A phenylalanine, set just after a proline in a loop, is the landmark of this site on a serine hydrolase from a Calditrichota bacterium. The binder is a 68-residue helical miniprotein. Its structures and binding effects all come from calculation rather than experiment.

Target sequence: MDSIVEYAGQNNSAALLVLHRGRIALEKYWEGHSAQSTTNAMSMAKTVLALLVGVAIEDGFIDSEADPVAKYIPEWAGDARADITIKDMLQMSSGLRVYADQNDPFSDLVQIYLGTDAAATALKVPQVQPPGGGFFYNNVNTQVLGVLLERATGQPFAEYLSHKIWQPIGAGDAAYWLDREGGMAKTFCCFFATARDWLRLGQMMLDRGRVGEQQVIPESWLQKMLTPTPFEPDYGLHVWLAYSEDGRRKKHRSEPFIARDMFYLDGADIQRVYVIPSYELVIVRVGNDVPGMWDDAFVPNTLIRGTVKERMKGKG

Starting binder: SEEIDKEYSKKLSDFLKIVMDKIDKSLPEKEFYKLGELFDKYLEEFKKLLPEEYEKIYKNGEKKDGII

Backbone model:
């Protein structure tokens, strides 16, 4: 516990929380943050959207992830984007142009992040290669899926999320930044929630989509989300995985993950929700920019090693 | 027009860095919407004044890791 608190504290953390066997084992806040503080999830919002796609399928608004995006976004039916599926988008294999320089005011990223019409900006992005041809992380994929969800359900994104996920997990108030007053949620980035509510989401995912007797996320959908994609073994459906030694995230750790069944939500400035079913652990770190490299293995592996020592002491 | 493009882009990039830092910390909701309107206004003026240059920049957009 002390070494992970020191590590997080030295790396601009706002909060570090650990849930073990359904109980809060650690809850630490820094520099003016409290249990009531919300923080920007950044790309952790993408995993929340992917969970909601599964709910929309279960509710019958979407037939399956194999559906073409154009079934719900007919603007795409007239060109090569007609072949892109919801699964291609979730796997980051859409083949849409990646133009994501945050220091370039003309980039697709800056235009969907700062501009007043995120839907129009996202929907105009051209395809530059066939879908399913490789892993190309793209914020535009998630904003398009946000449009798709609103059109398929007939509901604002945040309202559907609130009713189907956020309230059922017992979470408090949260917010999305909109592109304009009365406009659309920025579904790729800008979900503001408390660190405790990220623990609640992680606990629901650890419990195979359940909260008590309620199945919030279909178990089969969560299993699909946690299946490695064809071109990136560290990625599922908008979620990061720990199955492989050979994925792109190897460079972000000093050692292999001990728990190969771990998965995690990842946002810029090291927003993290680590979920470790085999050790019954959920770990939340939220905070500001980390000046050096954040070792994604350090906190999870240190906690696992501590848990193993406690189990060995408990042998009769 | 190349000189105008470089200077305008640099001013927009510097402005963007300031805005992005404030948005992440505590920009009031109404100020955020005003900045979005201002950004779109300047982008539309660039498109009107230099439509071929805009299309060249946008068509040839630089690939970068977009994890946020």
């Amino acid at each position: 516990m002390d070494s992970i608190v020191e590590y997080a504290g030295q790396n601009n953390s706002a909060a570090l929380l650990v849930l073990h066997r359904g109980r809060i084992a650690l809850e630490k806040y820094w520099e003016g943050h409290s249990a009531q503080s919300t923080t920007n999830a950044m790309s952790m919002a993408k995993t929340v959207l992917a969970l909601l796609v599964g709910v929309a399928i279960e509710d019958g608004f979407i037939d399956s992830e194999a559906d073409p995006v154009a079934k719900y976004i007919p603007e795409w039916a007239g060109d090569a984007r007609a072949d892109i599926t919801i699964k291609d988008m979730l796997q980051m294999s859409s083949g849409l142009r990646v133009y994501a320089d945050q220091n370039d005011p003309f980039s697709d990223l800056v235009q969907i992040y700062l501009g007043t019409d995120a839907a129009a900006t996202a929907l105009k992005v051209p395809q530059v290669q066939p879908p399913g041809g490789g892993f190309f992380y793209n914020n535009v994929n998630t904003q398009v899926l946000g449009v798709l969800l609103e059109r398929a359900t007939g509901q604002p994104f945040a309202e559907y999320l609130s009713h189907k996920i956020w309230q059922p997990i017992g979470a408090g108030d949260a917010a999305y930044w909109l592109d304009r007053e009365g406009g659309m949620a920025k579904t790729f980035c800008c979900f503001f929630a408390t660190a405790r509510d990220w623990l609640r989401l992680g606990q629901m995912m650890l419990d195979r989509g359940r909260v008590g007797e309620q199945q919030v996320i279909p178990e089969s959908w969560l299993q699909k989300m946690l299946t490695p994609t064809p071109f990136e073994p560290d990625y599922g459906l908008h979620v990061w995985l720990a199955y492989s030694e050979d994925g792109r995230r190897k460079k972000h750790r000093s050692e292999p993950f001990i728990a190969r069944d771990m998965f995690y939500l990842d946002g810029a400035d090291i927003q993290r929700v680590y979920v470790i079913p085999s050790y019954e652990l959920v770990i939340v770190r939220v905070g500001n920019d980390v000046p050096g490299m954040w070792d994604d293995a350090f906190v999870p592996n240190t906690l696992i090693r501590g848990t193993v020592k406690e189990r060995m002491k408990g042998k009769g | 027009s190349e000189e105008i493009d470089k200077e305008y882009s640099k001013k927009l990039s510097d402005f963007l860095k300031i805005v992005m830092d404030k948005i992440d910390k505590s920009l009031p909701e109404k100020e955020f919407y005003k900045l979005g309107e201002l950004f779109d206004k300047y982008l539309e003026e660039f498109k009107k004044l230099l439509p071929e240059e805009y299309e060249k920049i946008y068509k040839n957009g630089e690939k970068k890791d977009g994890i946020i």

Each round mutates the parent sequence, meaning the best design so far. At the outset, the calculation cannot place the binder on the target with confidence.

## Round 1: L16S

L16S is predicted to be neutral and is not kept. The serine, in binder helix 1, rests against target P105, but the parent sequence has no reliable placement to compare it with.

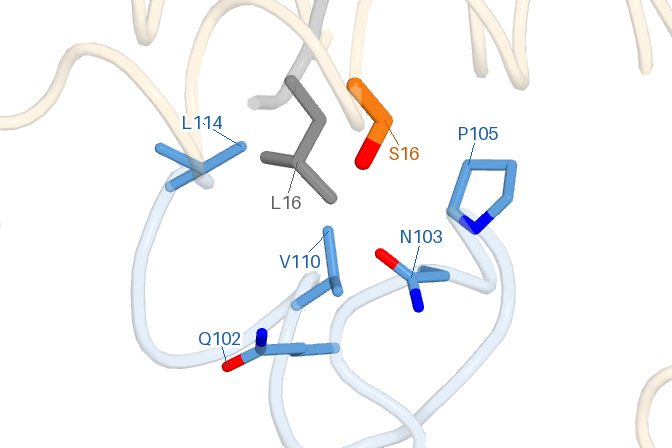
L16S, with the old side chain gray, the new one orange, and target residues including P105 and L114 blue. Throughout, dashed lines are the polar contacts of just the one model drawn; the description keeps to bonds found in a majority of the models.

## Round 2: G36M + D40H

G36M + D40H ranks worse. Binder helix 2 gains bulk and loses a negative charge, but the complex remains uncertain, so contacts cannot explain the drop.

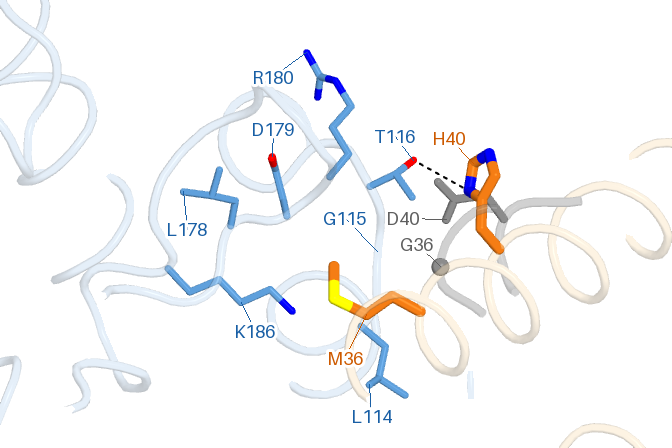
G36M + D40H with target G115, T116 and L178.

## Round 3: G61L

Predicted affinity falls with G61L. Leucine needs more room than glycine and restricts the backbone more, which might matter in binder helix 3, though neither version docks convincingly.

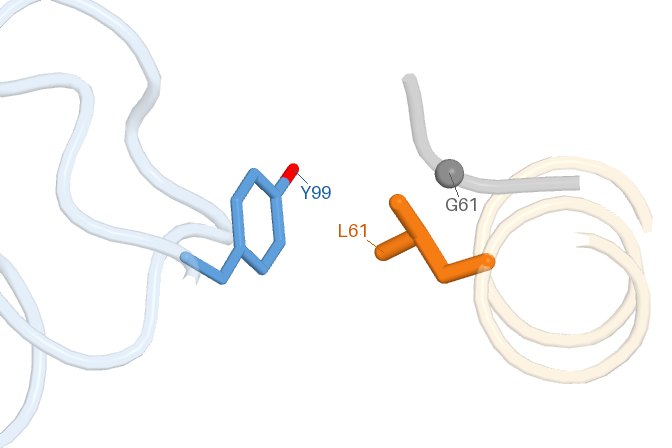
G61L near target Y99, with the old binder overlaid on the new pose.

## Round 4: I57W

The calculation disfavors I57W. A large indole ring may be hard to accommodate in helix 3, but there is still no dependable structure in which to check.

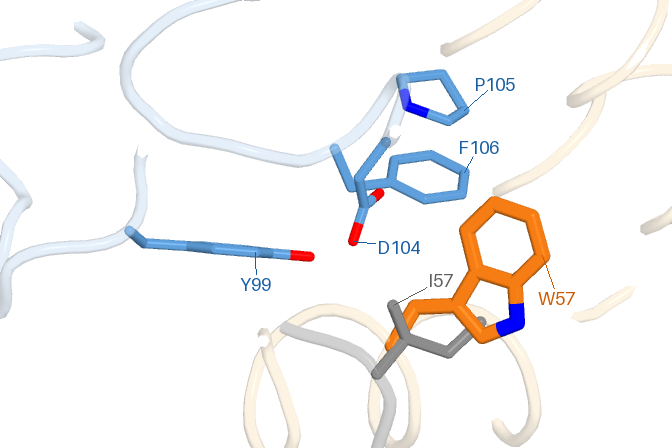
I57W with target Y99, P105 and F106.

## Round 5: E37D

E37D leaves the ranking about where it was. The shorter acid in helix 2 keeps its charge and only grazes target T116. The starting binder remains the parent sequence.

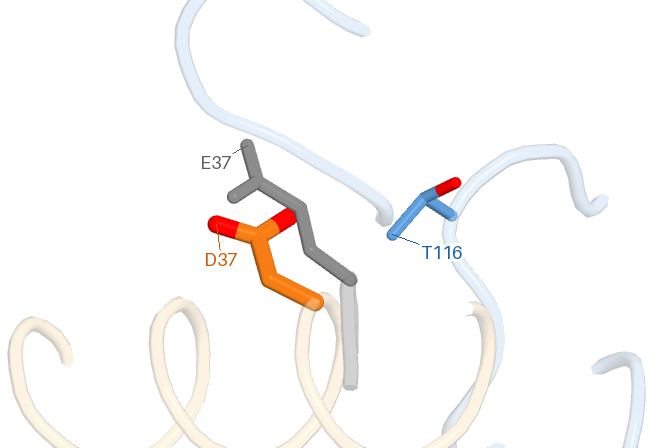
E37D beside target T116.

## Round 6: F32R

With F32R, predicted affinity rises, and the mutation is carried forward. The previously unsettled binder now has a defined position. Its new arginine in helix 2 lies against target W177 and hydrogen-bonds to the backbone of target L178.

Arginine can cover an aromatic ring while donating hydrogen bonds, something phenylalanine's side chain cannot do. That combination plausibly outweighs repulsion from the nearby positive charge of target K186.

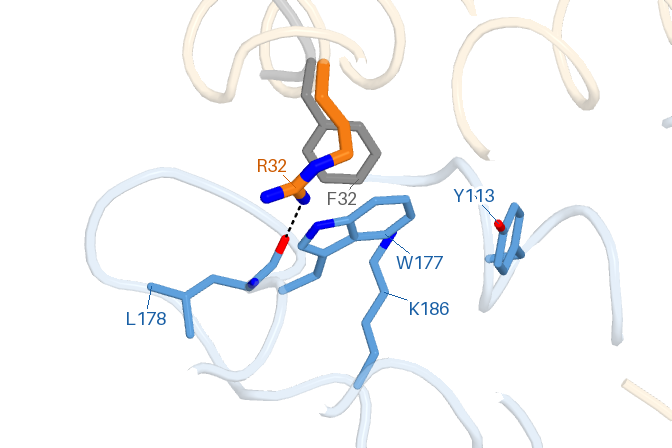
F32R with target W177, L178 and K186.

## Round 7: F39Y

F39Y ranks better and joins the parent sequence. The phenylalanine in helix 2 sits among target P105, V110, Q111, L114 and G115. Tyrosine keeps those neighbors and makes a hydrogen bond to the P105 backbone, so the likely benefit is a polar anchor added to existing ring packing. Elsewhere, binder Y58 gains contact with target D108.

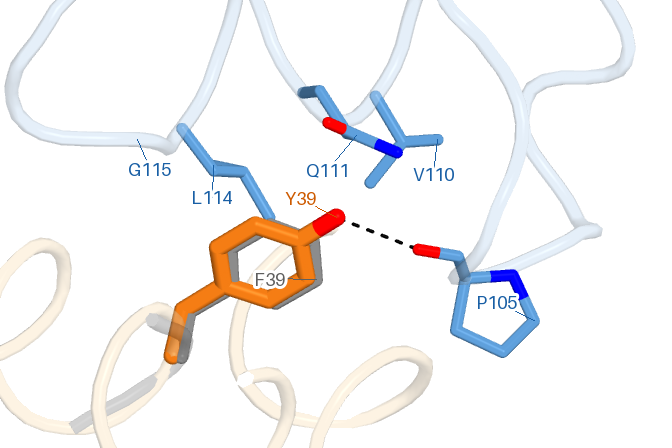
F39Y among target P105, V110, Q111, L114 and G115.

## Round 8: F15I

The modelled interaction gets stronger with F15I, which is kept. The phenylalanine in helix 1 has no lasting target contact, and isoleucine merely brushes target L114. Meanwhile, binder L16 loses target P105 and binder M20 loses target L114. These contacts do not account for the gain.

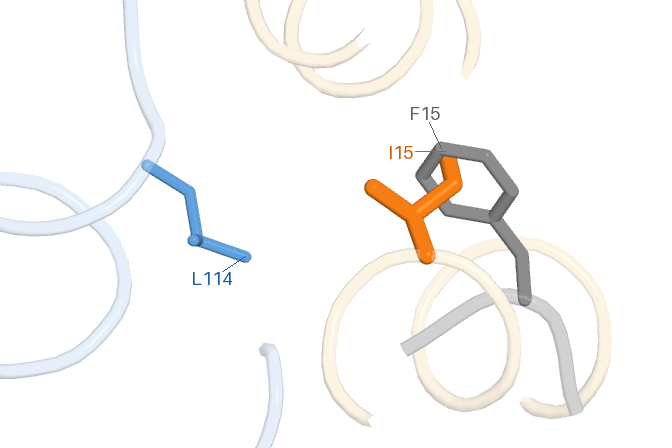
F15I beside target L114.

## Round 9: D24Q + K64H

D24Q + K64H is predicted to be deleterious and is dropped. Both positions lie in binder loops. K64 forms a salt bridge with target D101, whereas histidine, shorter and mostly uncharged, touches the acid without that pairing. Position 24 goes from no stable contact to skimming target M42, Y113 and D269.

Helix 1 changes partners too: binder S13 hydrogen-bonds to the backbone of target N103, L16 trades target L114 for P105, and M20 regains target L114. The lost salt bridge is a reasonable suspect, but neither mutation is tested alone.

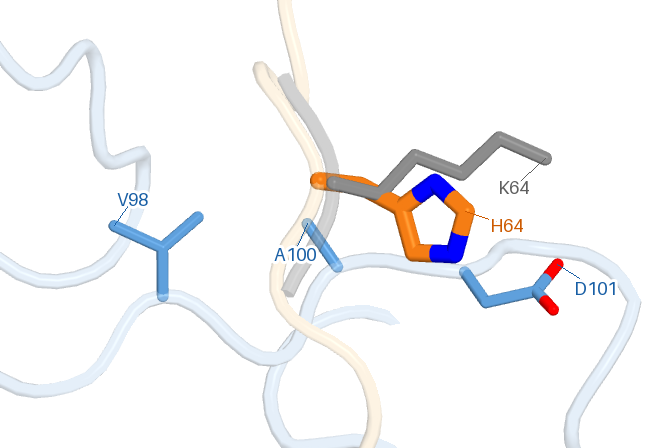
K64H with target V98, A100 and D101.

## Round 10: I23S + Y58L

The calculation favors I23S + Y58L, and both enter the parent sequence. In a binder loop, I23 leans on target M42 and Y113; serine gives this up, and its backbone hydrogen-bonds to target N40. In helix 3, leucine retains the tyrosine's packing with target R97 and Y99 but loses its hydrogen bonds to R97 and D108.

Binder L16 and V19 also come into contact with target Y113. A better seating of helix 1 may compensate for the lost bonds, though the credit belongs to the pair.

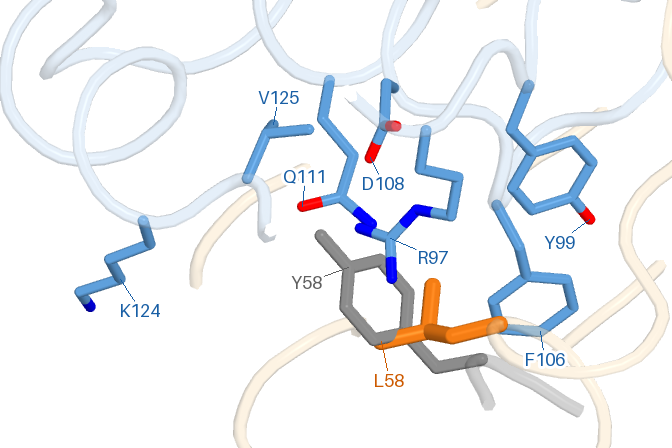
Y58L with target R97, Y99 and D108.

## Round 11: D5Y

Predicted affinity holds about steady with D5Y, so the parent sequence stands. The aspartate, early in helix 1, has no regular partner on the target, while tyrosine reaches F106, the target's landmark phenylalanine. An extra contact does not necessarily improve a design.

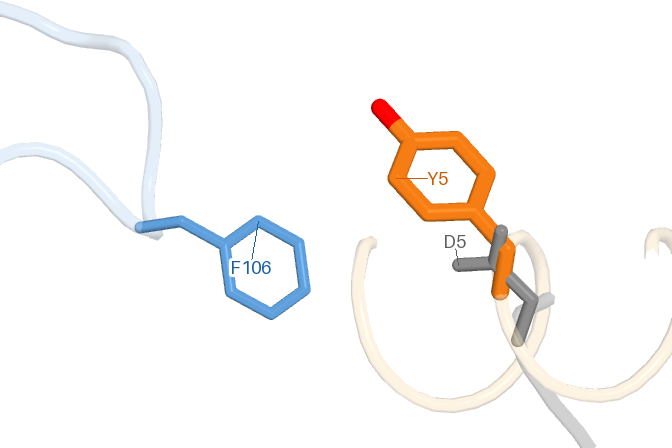
D5Y beside target F106.

## Round 12: R32A

R32A weakens the modelled interaction, and arginine stays. Alanine reaches neither target W177 nor the L178 backbone. The losses spread: binder L16 leaves target Y113, V19 leaves target W177, and S23 loses its bond to target N40.

Relieving the like-charge encounter with target K186 is apparently poor compensation. With arginine outranking both phenylalanine and alanine, its mix of reach and hydrogen bonding seems to steady this side of the interface.

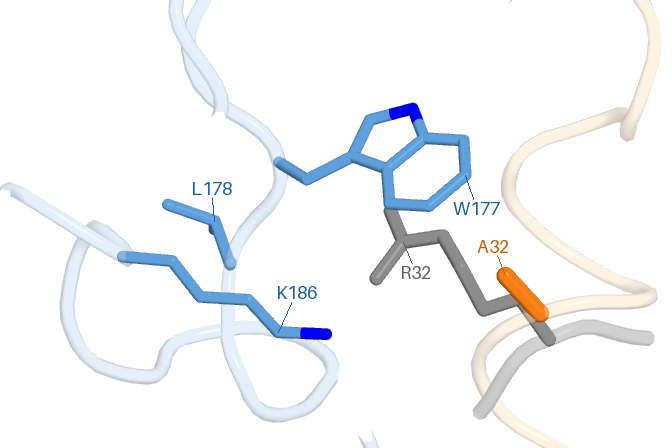
R32A with target W177, L178 and K186.

## Round 13: L16I

L16I ranks worse and is set aside. Leucine touches target N103, V110, Y113 and L114, while isoleucine meets only P105 and V110. The binder shifts, pulling its V19 off target Y113 and W177 and breaking the bond from its S23 to target N40.

Isoleucine is similarly hydrophobic but branches closer to the backbone, which suggests a problem of shape. Serine's neutral result in round 1 may reflect a parent sequence that had no settled fit to lose.

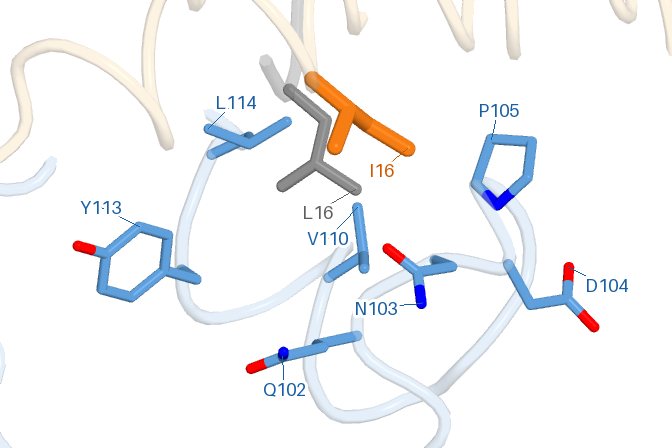
L16I with target N103, P105, V110, Y113 and L114.

## Round 14: I67M

I67M makes little difference to predicted affinity and is not retained. The isoleucine in the binder's tail has no persistent target contact, and methionine just reaches target F136. Binder D65 gains a hydrogen bond to the backbone of target Y99, while binder L16 loses target Y113, perhaps an even trade.

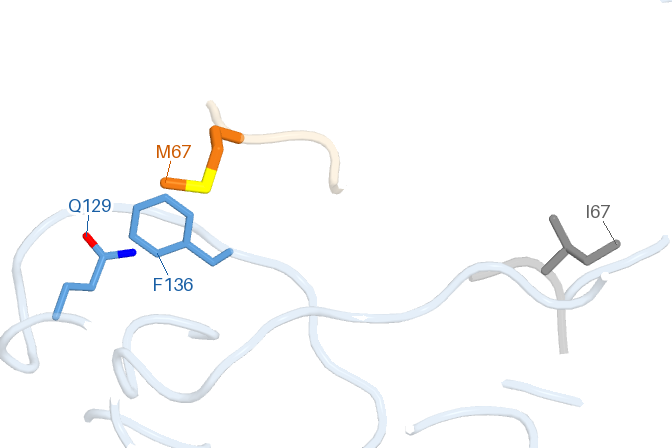
I67M near target Q129 and F136, with the old binder overlaid on the new pose.

## Round 15: I67S

The calculation is indifferent to I67S, leaving the parent sequence unchanged. Neither side chain consistently engages the target, so hydrophobicity here appears dispensable.

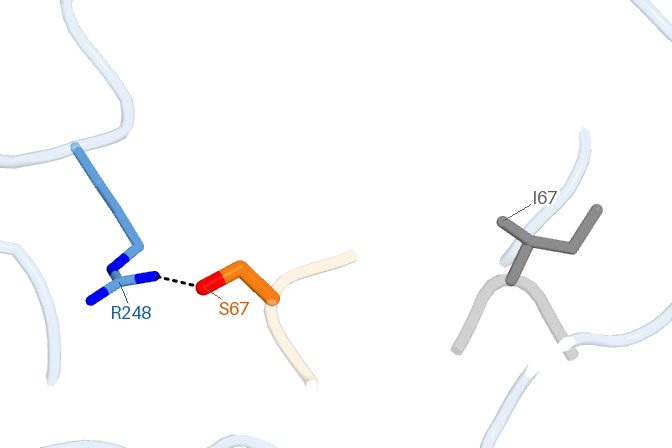
I67S and target R248, with the old binder superimposed on the new pose.

## Round 16: I67F

I67F ranks about level, and isoleucine remains. The ring, like the side chain it replaces, finds no lasting partner. Flexible, polar and aromatic replacements all fare alike, as expected for a side chain largely outside the interface.

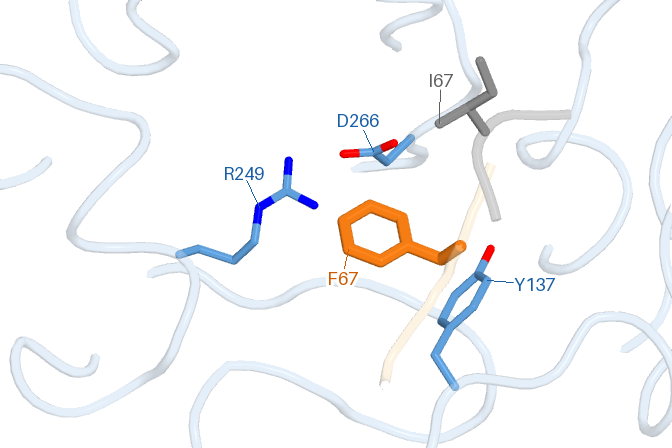
I67F and target Y137, R249 and D266, with the old binder laid over the new pose.

## Round 17: K25G

K25G is predicted to be beneficial and is kept. The lysine, in the loop after helix 1, hydrogen-bonds to target T38 and lies against F192; glycine makes only glancing contact with target W177 and F192. The contacts alone do not explain the improvement. Glycine may let the loop turn more comfortably, or spare it from holding a charge beside aromatic rings.

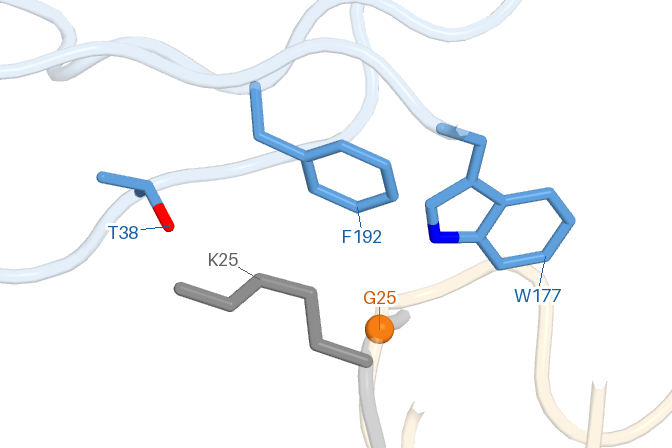
K25G with target T38, W177 and F192.

## What this target wants

The best design carries F15I + I23S + K25G + F32R + F39Y + Y58L. It ranks far better than the start and has a confidently predicted interface.

Final binder: SEEIDKEYSKKLSDILKIVMDKSDGSLPEKERYKLGELYDKYLEEFKKLLPEEYEKILKNGEKKDGII

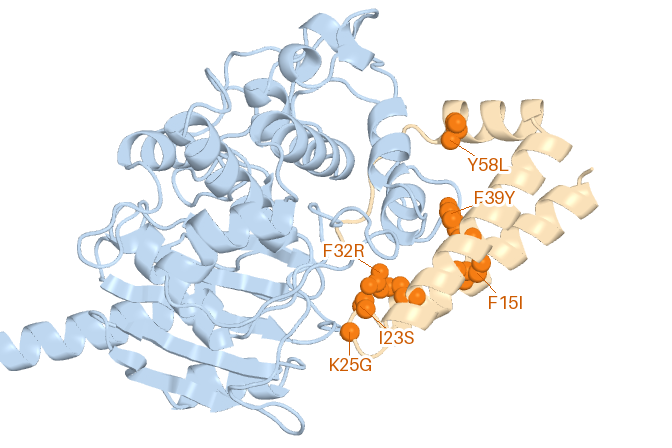
The final complex, with the target pale blue, the binder pale orange and the mutated side chains as orange spheres.

The predictions favor a hydrophobic face on binder helix 1. L12 meets target P105 and F106, while L16, V19 and M20 gather around target Y113. Once the binder is seated, position 16 prefers leucine to isoleucine.

On helix 2, they favor side chains that both pack and hydrogen-bond to the target's backbone: arginine at 32, by target W177 and L178, and tyrosine at 39, by target P105. Binder Y33 lies along target L178 to E181, and binder D40 bonds to target T116.

Binder L43, F46, Y54 and I57 surround target F106 with aliphatic and aromatic groups, and L58 covers target R97 and Y99. In the tail, K63 and I68 make backbone hydrogen bonds to target V98 and S43, respectively. Most of these roles are read from the model rather than tested by mutation.

Small residues are favored in the binder loop at 23 and 25, although S23 is only tested alongside L58. The changes tried at 5, 37 and 67 offer little. The calculations argue against trimming R32 to alanine, and against the pair that removes the K64 salt bridge. In the starting binder, they also disfavor extra bulk at 57 or 61 and the combination G36M + D40H.